The binder covers a surface of phosphoribosylpyrophosphate synthetase from Flavobacteriaceae where a helix, several strands and nearby loops come together. Aromatic and other nonpolar side chains share this surface with lysines and polar loop residues.

Target sequence: MKNHRLKSEKDYITAYSEKGFTQSYRIQDDMLIDLETKKKFEPEAVQIFAEHRFEGKTNPSDMSILYVLKTSDGKKGTVLANYSPASDTAMAEFFNNVPKRNISQDANIDKAKN

Starting binder sequence: MTKLERLEALYEVIRENEGRITGFGRRIREVYERPIGAGNEEALLAAFSDDQLAVAEVQYLPLQ

The two are predicted to dock like this:
């Protein structure tokens, strides 16, 4: 499919970085780790502003979610979570535990219903 | 750009894409279209944080 108006993961990451969302993160041991500051955060210390979903180009079941977030120390950034059959589920478990009050009502454009 | 100018730019895009906007775009439209006088400008500016506006700008300005 060719659509010159679609944005890639890198396009969103760049756009958010230009808006001050500059930090990068990883999930380890049920904690979000800021890769620059090395600080660790539990789900309760995270505020989510947006979730952008991307399907895998070769295999649609290989999807990614870009989370746009702020941690309790005031830093803000993005994390790209890759979801595939071989992927670690730690990312999904972490974000499922973020309290609803910490998720912007407007940020989950395609929030998975449950 | 002032916060009001950012909101005006977002509103223009949202208004032109009414069939495809989602929750945040809908909220911007609802707040912006309230029947308000000059004093309601302060309420409009208070309804959204700069971080919320930044996210909205990434989400909706590329729709043009």
């Amino acid at each position: 499919m060719k659509n010159h108006r679609l944005k890639s993961e890198k396009d969103y990451i760049t756009a958010y970085s230009e808006k001050g969302f500059t930090q990068s993160y990883r999930i380890q041991d049920d904690m979000l780790i800021d890769l620059e500051t090395k600080k660790k955060f539990e789900p309760e210390a995270v505020q989510i502003f947006a979730e952008h979903r991307f399907e895998g180009k070769t295999n649609p079941s290989d999807m990614s979610i870009l989370y746009v977030l702020k941690t309790s120390d005031g830093k803000k950034g993005t994390v790209l979570a890759n979801y595939s059959p071989a992927s670690d589920t730690a990312m999904a478990e972490f974000f499922n535990n973020v309290p609803k009050r910490n998720i912007s009502q407007d940020a989950n454009i395609d929030k998975a219903k449950n | 750009m002032t916060k009001l100018e950012r909101l005006e730019a977002l509103y223009e895009v949202i208004r032109e894409n009414e069939g495809r906007i989602t929750g945040f775009g809908r909220r911007i439209r609802e707040v912006y279209e309230r029947p308000i006088g000059a004093g309601n400008e302060e309420a409009l500016l208070a309804a959204f944080s700069d971080d919320q506006l930044a996210v909205a700008e990434v989400q909706y300005l590329p729709l043009q």

The 64-residue minibinder starts out engaging mainly through its fourth helix. Its Val55 and Val58 lie against a patch formed by the target's Tyr12, Ala15, Tyr16 and Phe49, while its Asp51 forms salt bridges with the target's Lys70 and Lys76. Every structure here, and every gain, loss or neutral effect, is computed rather than measured. Each variant is made from the incumbent, the best design so far, and compared with it.

## Variant 1: position 54

Changing alanine 54 to histidine, in the binder's fourth helix, is expected to reduce affinity. Alanine rests against the target's Lys19, whereas the histidine variant cannot be placed on the target with confidence. The polar ring may fit poorly, but no reliable contacts confirm this. Alanine stays.

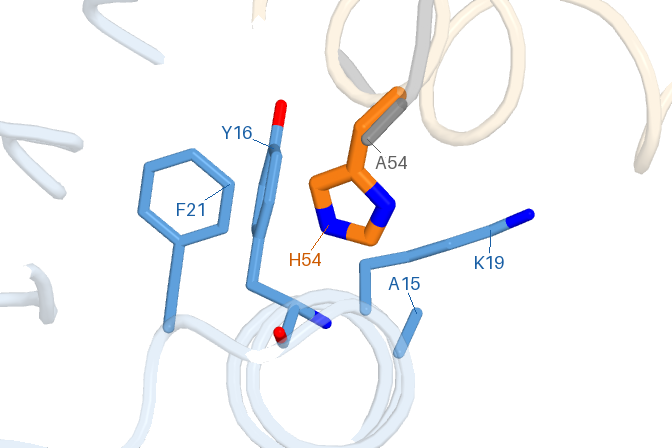
Alanine 54 to histidine, laid onto the earlier pose, with the old side chain gray, the new one orange and target Ala15, Tyr16, Lys19 and Phe21 blue. In every panel, a dashed line is a polar contact in that particular model; some don't hold up in repeat predictions, and the text doesn't count them.

## Variant 2: position 59

With glutamine 59 to isoleucine, also in the fourth helix, predicted binding is stronger. Glutamine touches the target's Ile109; isoleucine keeps that contact and adds His52, suggesting that a branched hydrocarbon suits this spot. The binder's Arg27 also gains contact with target Gln105 and a salt bridge to Asp106. This variant becomes the incumbent.

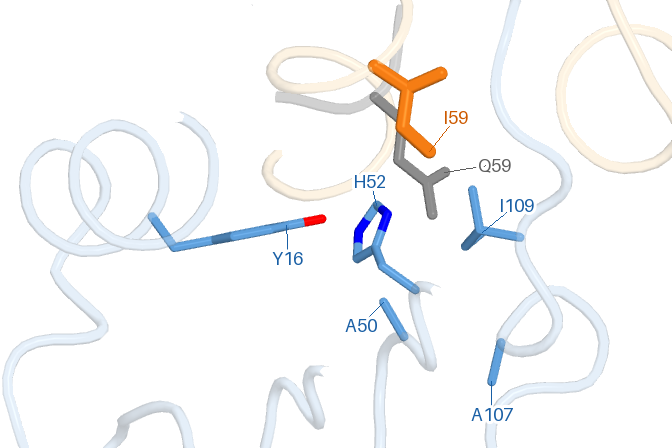
Glutamine 59 to isoleucine, with target Tyr16, Ala50, His52, Ala107 and Ile109.

## Variant 3: position 49

A loop change, serine 49 to valine, gives a design predicted to bind more weakly. Serine grazes the target's Phe49, but valine, though more hydrophobic, finds no lasting partner. The binder's Arg27 also loses its packing against target Gln105, which may contribute. Serine is retained.

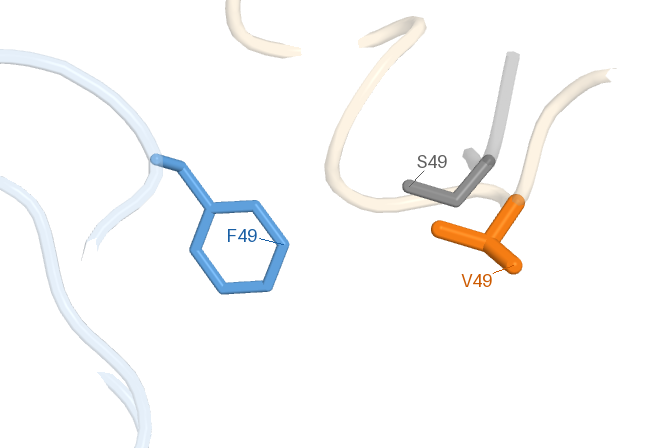
Serine 49 to valine, beside target Phe49.

## Variant 4: positions 59 and 62

Together, isoleucine 59 to glutamate and proline 62 to alanine are expected to reduce affinity. Glutamate keeps the target's Ile109 but loses His52. Further along the fourth helix, proline lies against target Leu6 and makes a backbone hydrogen bond to His4, while alanine only brushes Ala15. Binder Arg27 also slips from target Gln105. Either change could be responsible, and neither is kept.

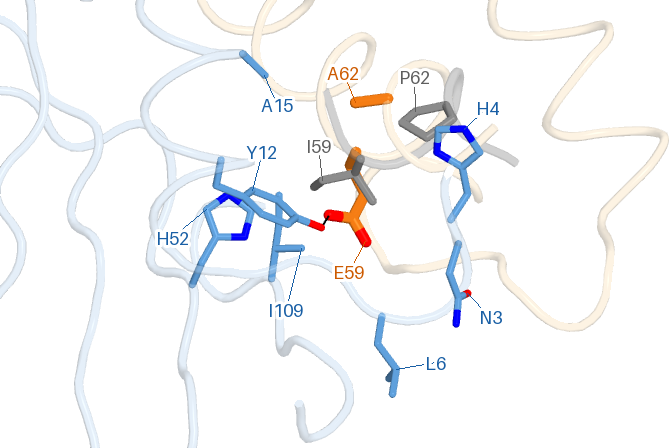
Isoleucine 59 to glutamate and proline 62 to alanine, with target residues including His4, Leu6, Ala15, His52 and Ile109.

## Variant 5: position 57

Predicted binding is weaker after changing glutamate 57 to arginine in the fourth helix. The glutamate forms a salt bridge with the target's Lys19, and arginine puts a positive charge beside that same lysine. Trading attraction for repulsion is the likely cost, and the incumbent stands.

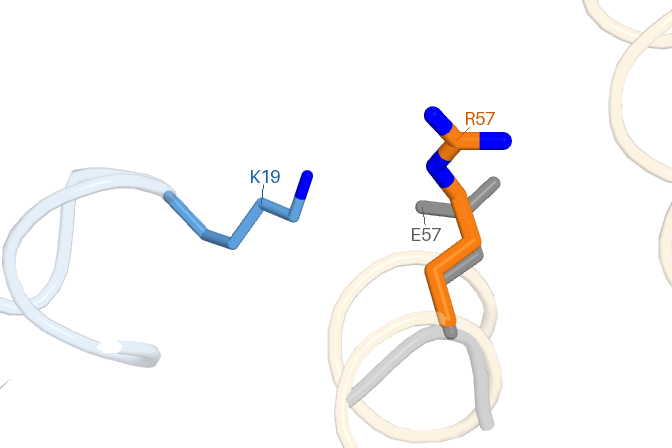
Glutamate 57 to arginine, next to target Lys19.

## Variant 6: positions 22 and 61

The variant combining threonine 22 to glutamate and leucine 61 to alanine is predicted to bind more weakly. The loop threonine touches the target's Asp110, whereas glutamate has no stable contact; position 61, in the fourth helix, has none in either form. Binder Pro62 gains target Lys7, but binder Ile59 loses target His52. That indirect loss may matter, though it cannot be assigned to one change. Both are dropped.

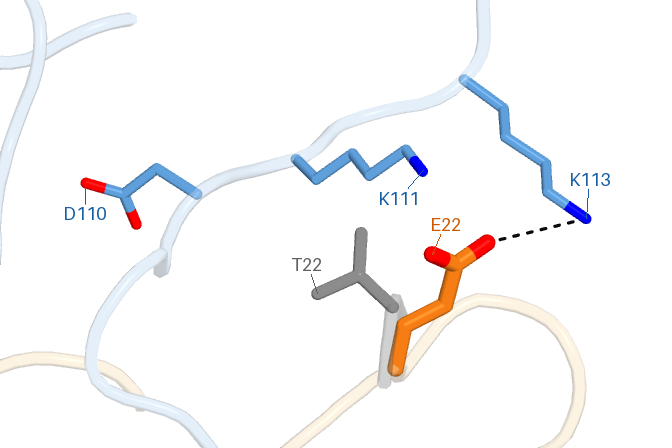
Threonine 22 to glutamate, with target Asp110, Lys111 and Lys113.

## Variant 7: position 27

In the second helix, arginine 27 to lysine is expected to reduce affinity. Arginine lies against the target's Gln105 and Asp106, forming a salt bridge with the latter. Lysine holds neither, the binder shifts, and its Val55 loses target Ala50. Charge alone seems insufficient: arginine's reach and broad hydrogen-bonding group probably matter. Arginine remains.

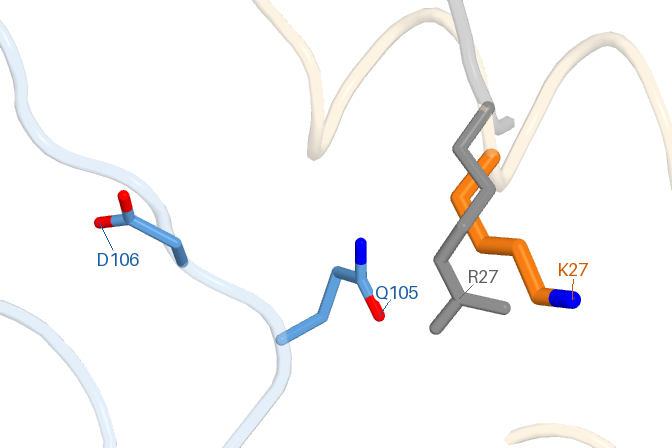
Arginine 27 to lysine, with target Gln105 and Asp106.

## Variant 8: positions 59 and 63

Pairing isoleucine 59 to methionine with leucine 63 to asparagine, both in the fourth helix, weakens predicted binding. Methionine reaches the target's Ile109 but not His52, and asparagine gives up leucine's faint contact with target His4. A flexible, unbranched chain may fill position 59 less well, although the second change prevents a firm conclusion. Neither is carried forward.

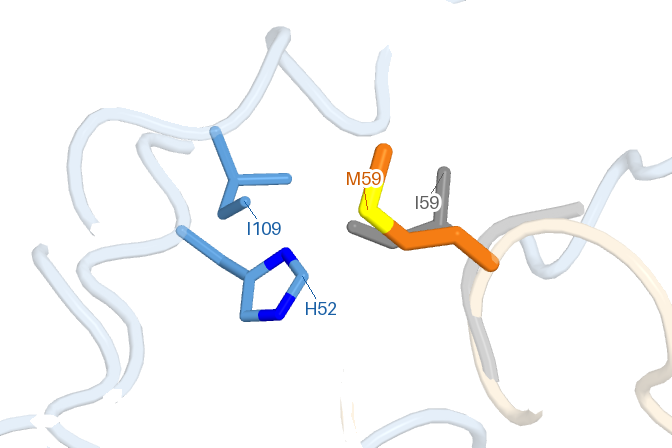
Isoleucine 59 to methionine, with target His52 and Ile109.

## Variant 9: positions 20 and 62

With arginine 20 to histidine in a loop and proline 62 to histidine, the binder is predicted to bind more weakly. Position 20 loses a glancing contact with target His4. The new His62 still meets target Leu6 but lacks the backbone hydrogen bond to His4. Elsewhere, binder Val55 trades target Ala50 for Phe21, and binder Arg27 loses target Gln105. A looser hold on the target's N-terminal loop is one plausible cause. The incumbent is unchanged.

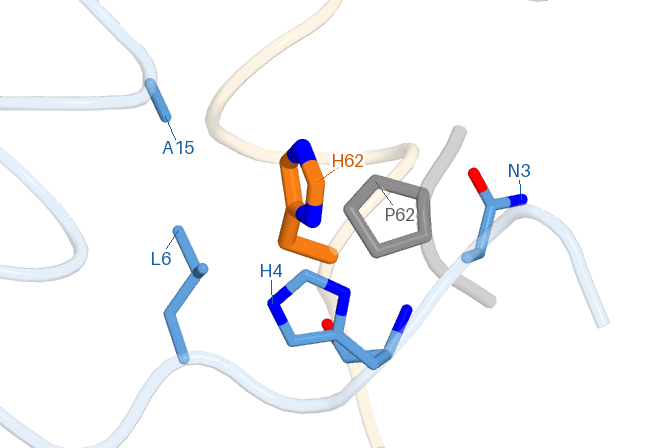
Proline 62 to histidine, with target Asn3, His4, Leu6 and Ala15.

## Variant 10: positions 22 and 41

Together, threonine 22 to serine and glutamate 41 to serine are expected to enhance affinity. Position 22 gives up its contact with target Asp110, and position 41, in the third helix, has no persistent partner before or after. The binder's Gln52 gains a hydrogen bond to target Asp106, so the benefit may be indirect, and neither serine can be credited alone. Both enter the incumbent.

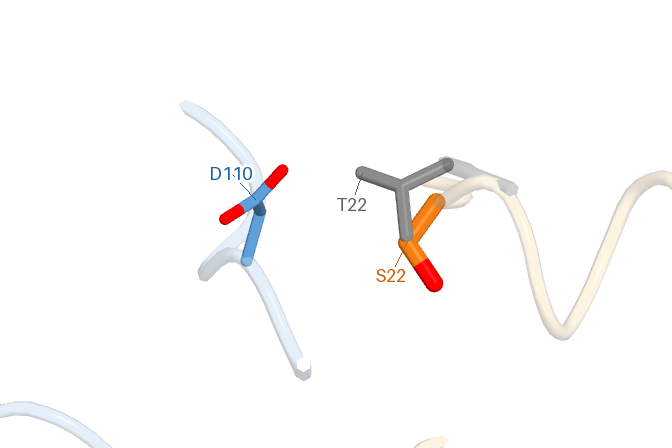
Threonine 22 to serine, near target Asp110.

## Variant 11: position 59

Made on its own, isoleucine 59 to glutamate leaves predicted binding much weaker. Glutamate still touches the target's Ile109, but loses His52 and brings its negative charge close to Asp110. The hydrogen bond from binder Gln52 to target Asp106 also disappears. Lost packing and charge repulsion probably compound each other, and isoleucine stays.

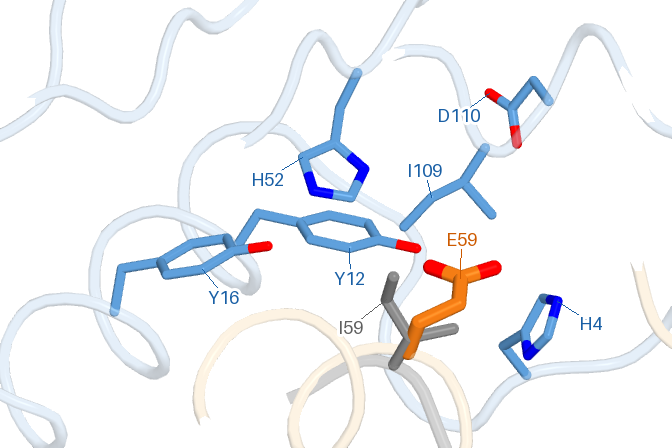
Isoleucine 59 to glutamate, with target residues including Tyr12, His52, Ile109 and Asp110.

## Variant 12: positions 54 and 59

Combining alanine 54 to aspartate with isoleucine 59 to glutamate is expected to reduce affinity sharply. Aspartate keeps target Lys19 and adds a salt bridge to Lys76. Glutamate hydrogen-bonds to target Tyr12, but again loses His52 and sits near Asp110. The binder shifts: its Gln52 exchanges target Asp106 for Phe49, and its Asp51 and Val55 lose target Phe21 and Ala50, respectively. Since the glutamate is very costly alone, aspartate's own effect is unclear. Both are set aside.

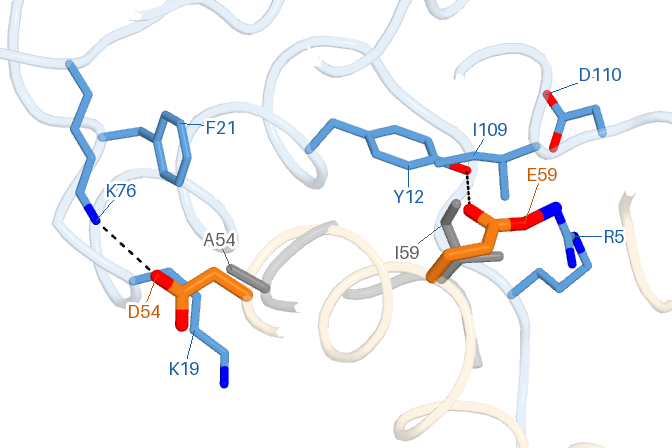
Alanine 54 to aspartate and isoleucine 59 to glutamate, with target residues including Tyr12, Lys19, Lys76, Ile109 and Asp110.

## Variant 13: position 54

Changing alanine 54 to glycine yields a variant predicted to bind far more weakly. Without the methyl group, the residue hardly reaches target Lys19. Binder Gln52 gains target Phe49 but loses hydrogen bonds to Ser104 and Asp106, and binder Val55 loses target Ala50. Glycine probably both removes packing and loosens the main binding helix. It is not adopted.

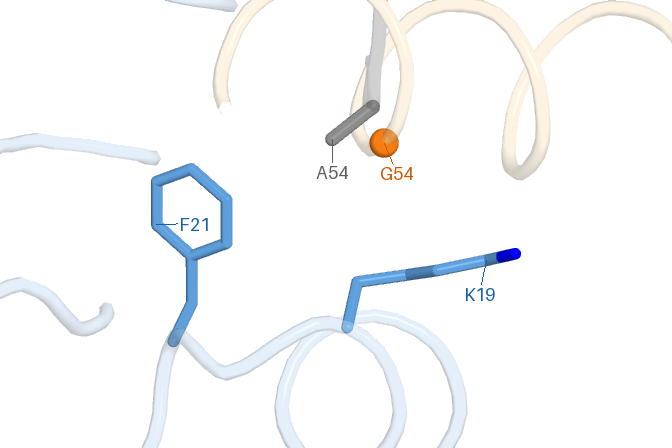
Alanine 54 to glycine, with target Lys19 and Phe21.

## Variant 14: position 35

For proline 35 to lysine, in the second helix, predicted binding is stronger. Neither residue has a lasting contact with the target, so contacts do not explain the gain. Replacing proline restores a backbone hydrogen-bond donor and might steady the helix. Lysine is carried forward.

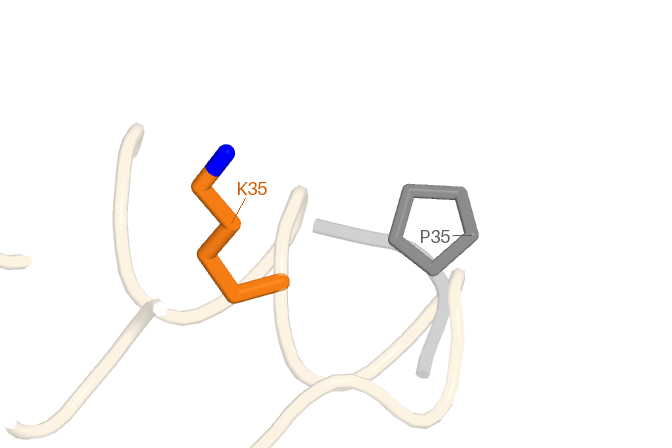
Proline 35 to lysine, with the old binder laid onto the new pose and no target residue near enough to draw.

## Variant 15: position 44

Leucine 44 to alanine, in the third helix, leaves predicted binding essentially unchanged. Neither side chain engages the target consistently, which fits a neutral result. The incumbent keeps its leucine.

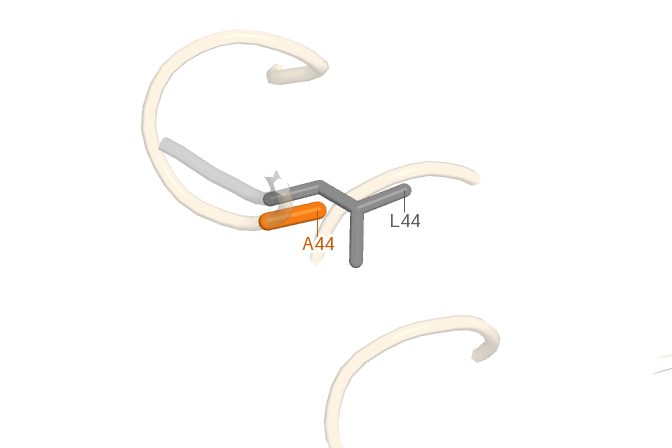
Leucine 44 to alanine, with no target residue close enough to show.

## Variant 16: position 54

Alanine 54 to glutamate is expected to reduce affinity. Glutamate maintains contact with target Lys19 and forms a salt bridge with Lys76, while binder Arg27 gains packing against target Asp106. However, binder Val55 loses target Phe49. The new charge pair may not repay that loss and the cost of stripping water from a carboxylate. The change is discarded.

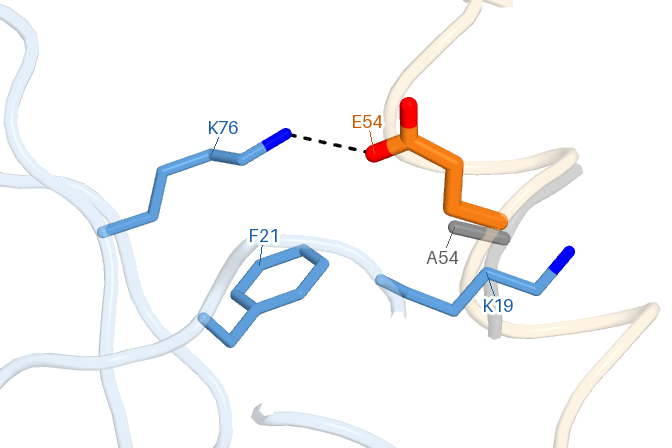
Alanine 54 to glutamate, with target Lys19, Phe21 and Lys76.

## Variant 17: position 54

With alanine 54 to isoleucine, the binder is predicted to bind more tightly. Where alanine meets only target Lys19, isoleucine also reaches Tyr16 and Phe21. Binder Val58 gains target Lys19 and binder Gln52 settles against target Ser104, although binder Glu57 loses its salt bridge to Lys19. Set beside the histidine, glycine and acidic variants, this suggests that the site rewards nonpolar bulk. Isoleucine is kept.

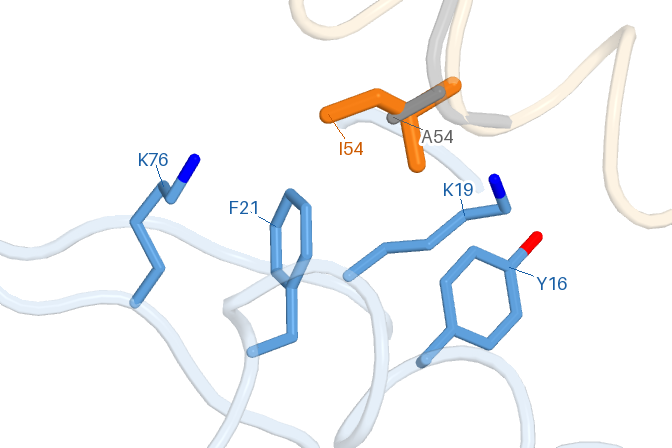
Alanine 54 to isoleucine, with target Tyr16, Lys19, Phe21 and Lys76.

## The resulting design

Variant 17 is the best overall, with predicted binding far stronger than at the start and a confidently modelled interface. It carries threonine 22 to serine, proline 35 to lysine, glutamate 41 to serine, alanine 54 to isoleucine and glutamine 59 to isoleucine.

Final binder sequence: MTKLERLEALYEVIRENEGRISGFGRRIREVYERKIGAGNSEALLAAFSDDQLIVAEVIYLPLQ

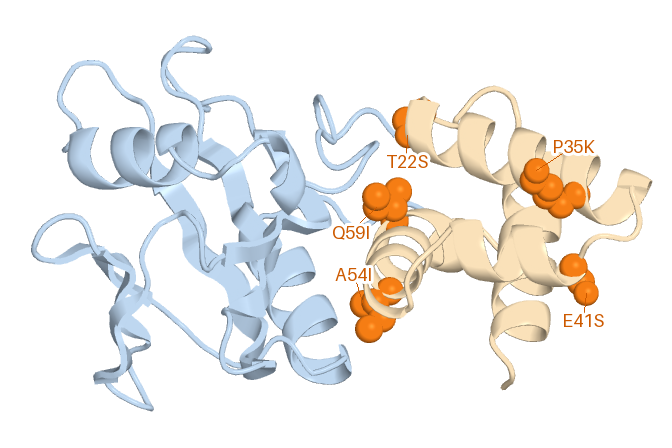
The whole final complex, with the target pale blue, the binder pale orange and side chains that differ from the start as orange spheres.

## What this target wants

The predictions favor a helix with a face of branched nonpolar side chains. Binder Ile54 covers target Tyr16, Lys19 and Phe21, and binder Ile59 spans target His52 and Ile109; each is supported by a single-change variant. The binder's Val55 and Val58 complete that face, and its Asp51 pairs with target Lys70 and Lys76, though these three positions are never varied.

Around this core, the predictions favor arginine at binder position 27, reaching target Gln105 and Asp106. In the final model, binder Arg20, Leu63 and Gln64 hold the target's N-terminal loop through backbone hydrogen bonds and packing. Away from the interface, lysine is preferred to proline at binder position 35.

The computed results argue against glutamate at binder position 59, glycine, histidine or glutamate at 54, arginine at 57, lysine at 27 and valine at 49. Replacing binder Pro62 also looks risky, although it is only tested alongside other changes. At position 54, added nonpolar packing serves predicted affinity better than an added salt bridge.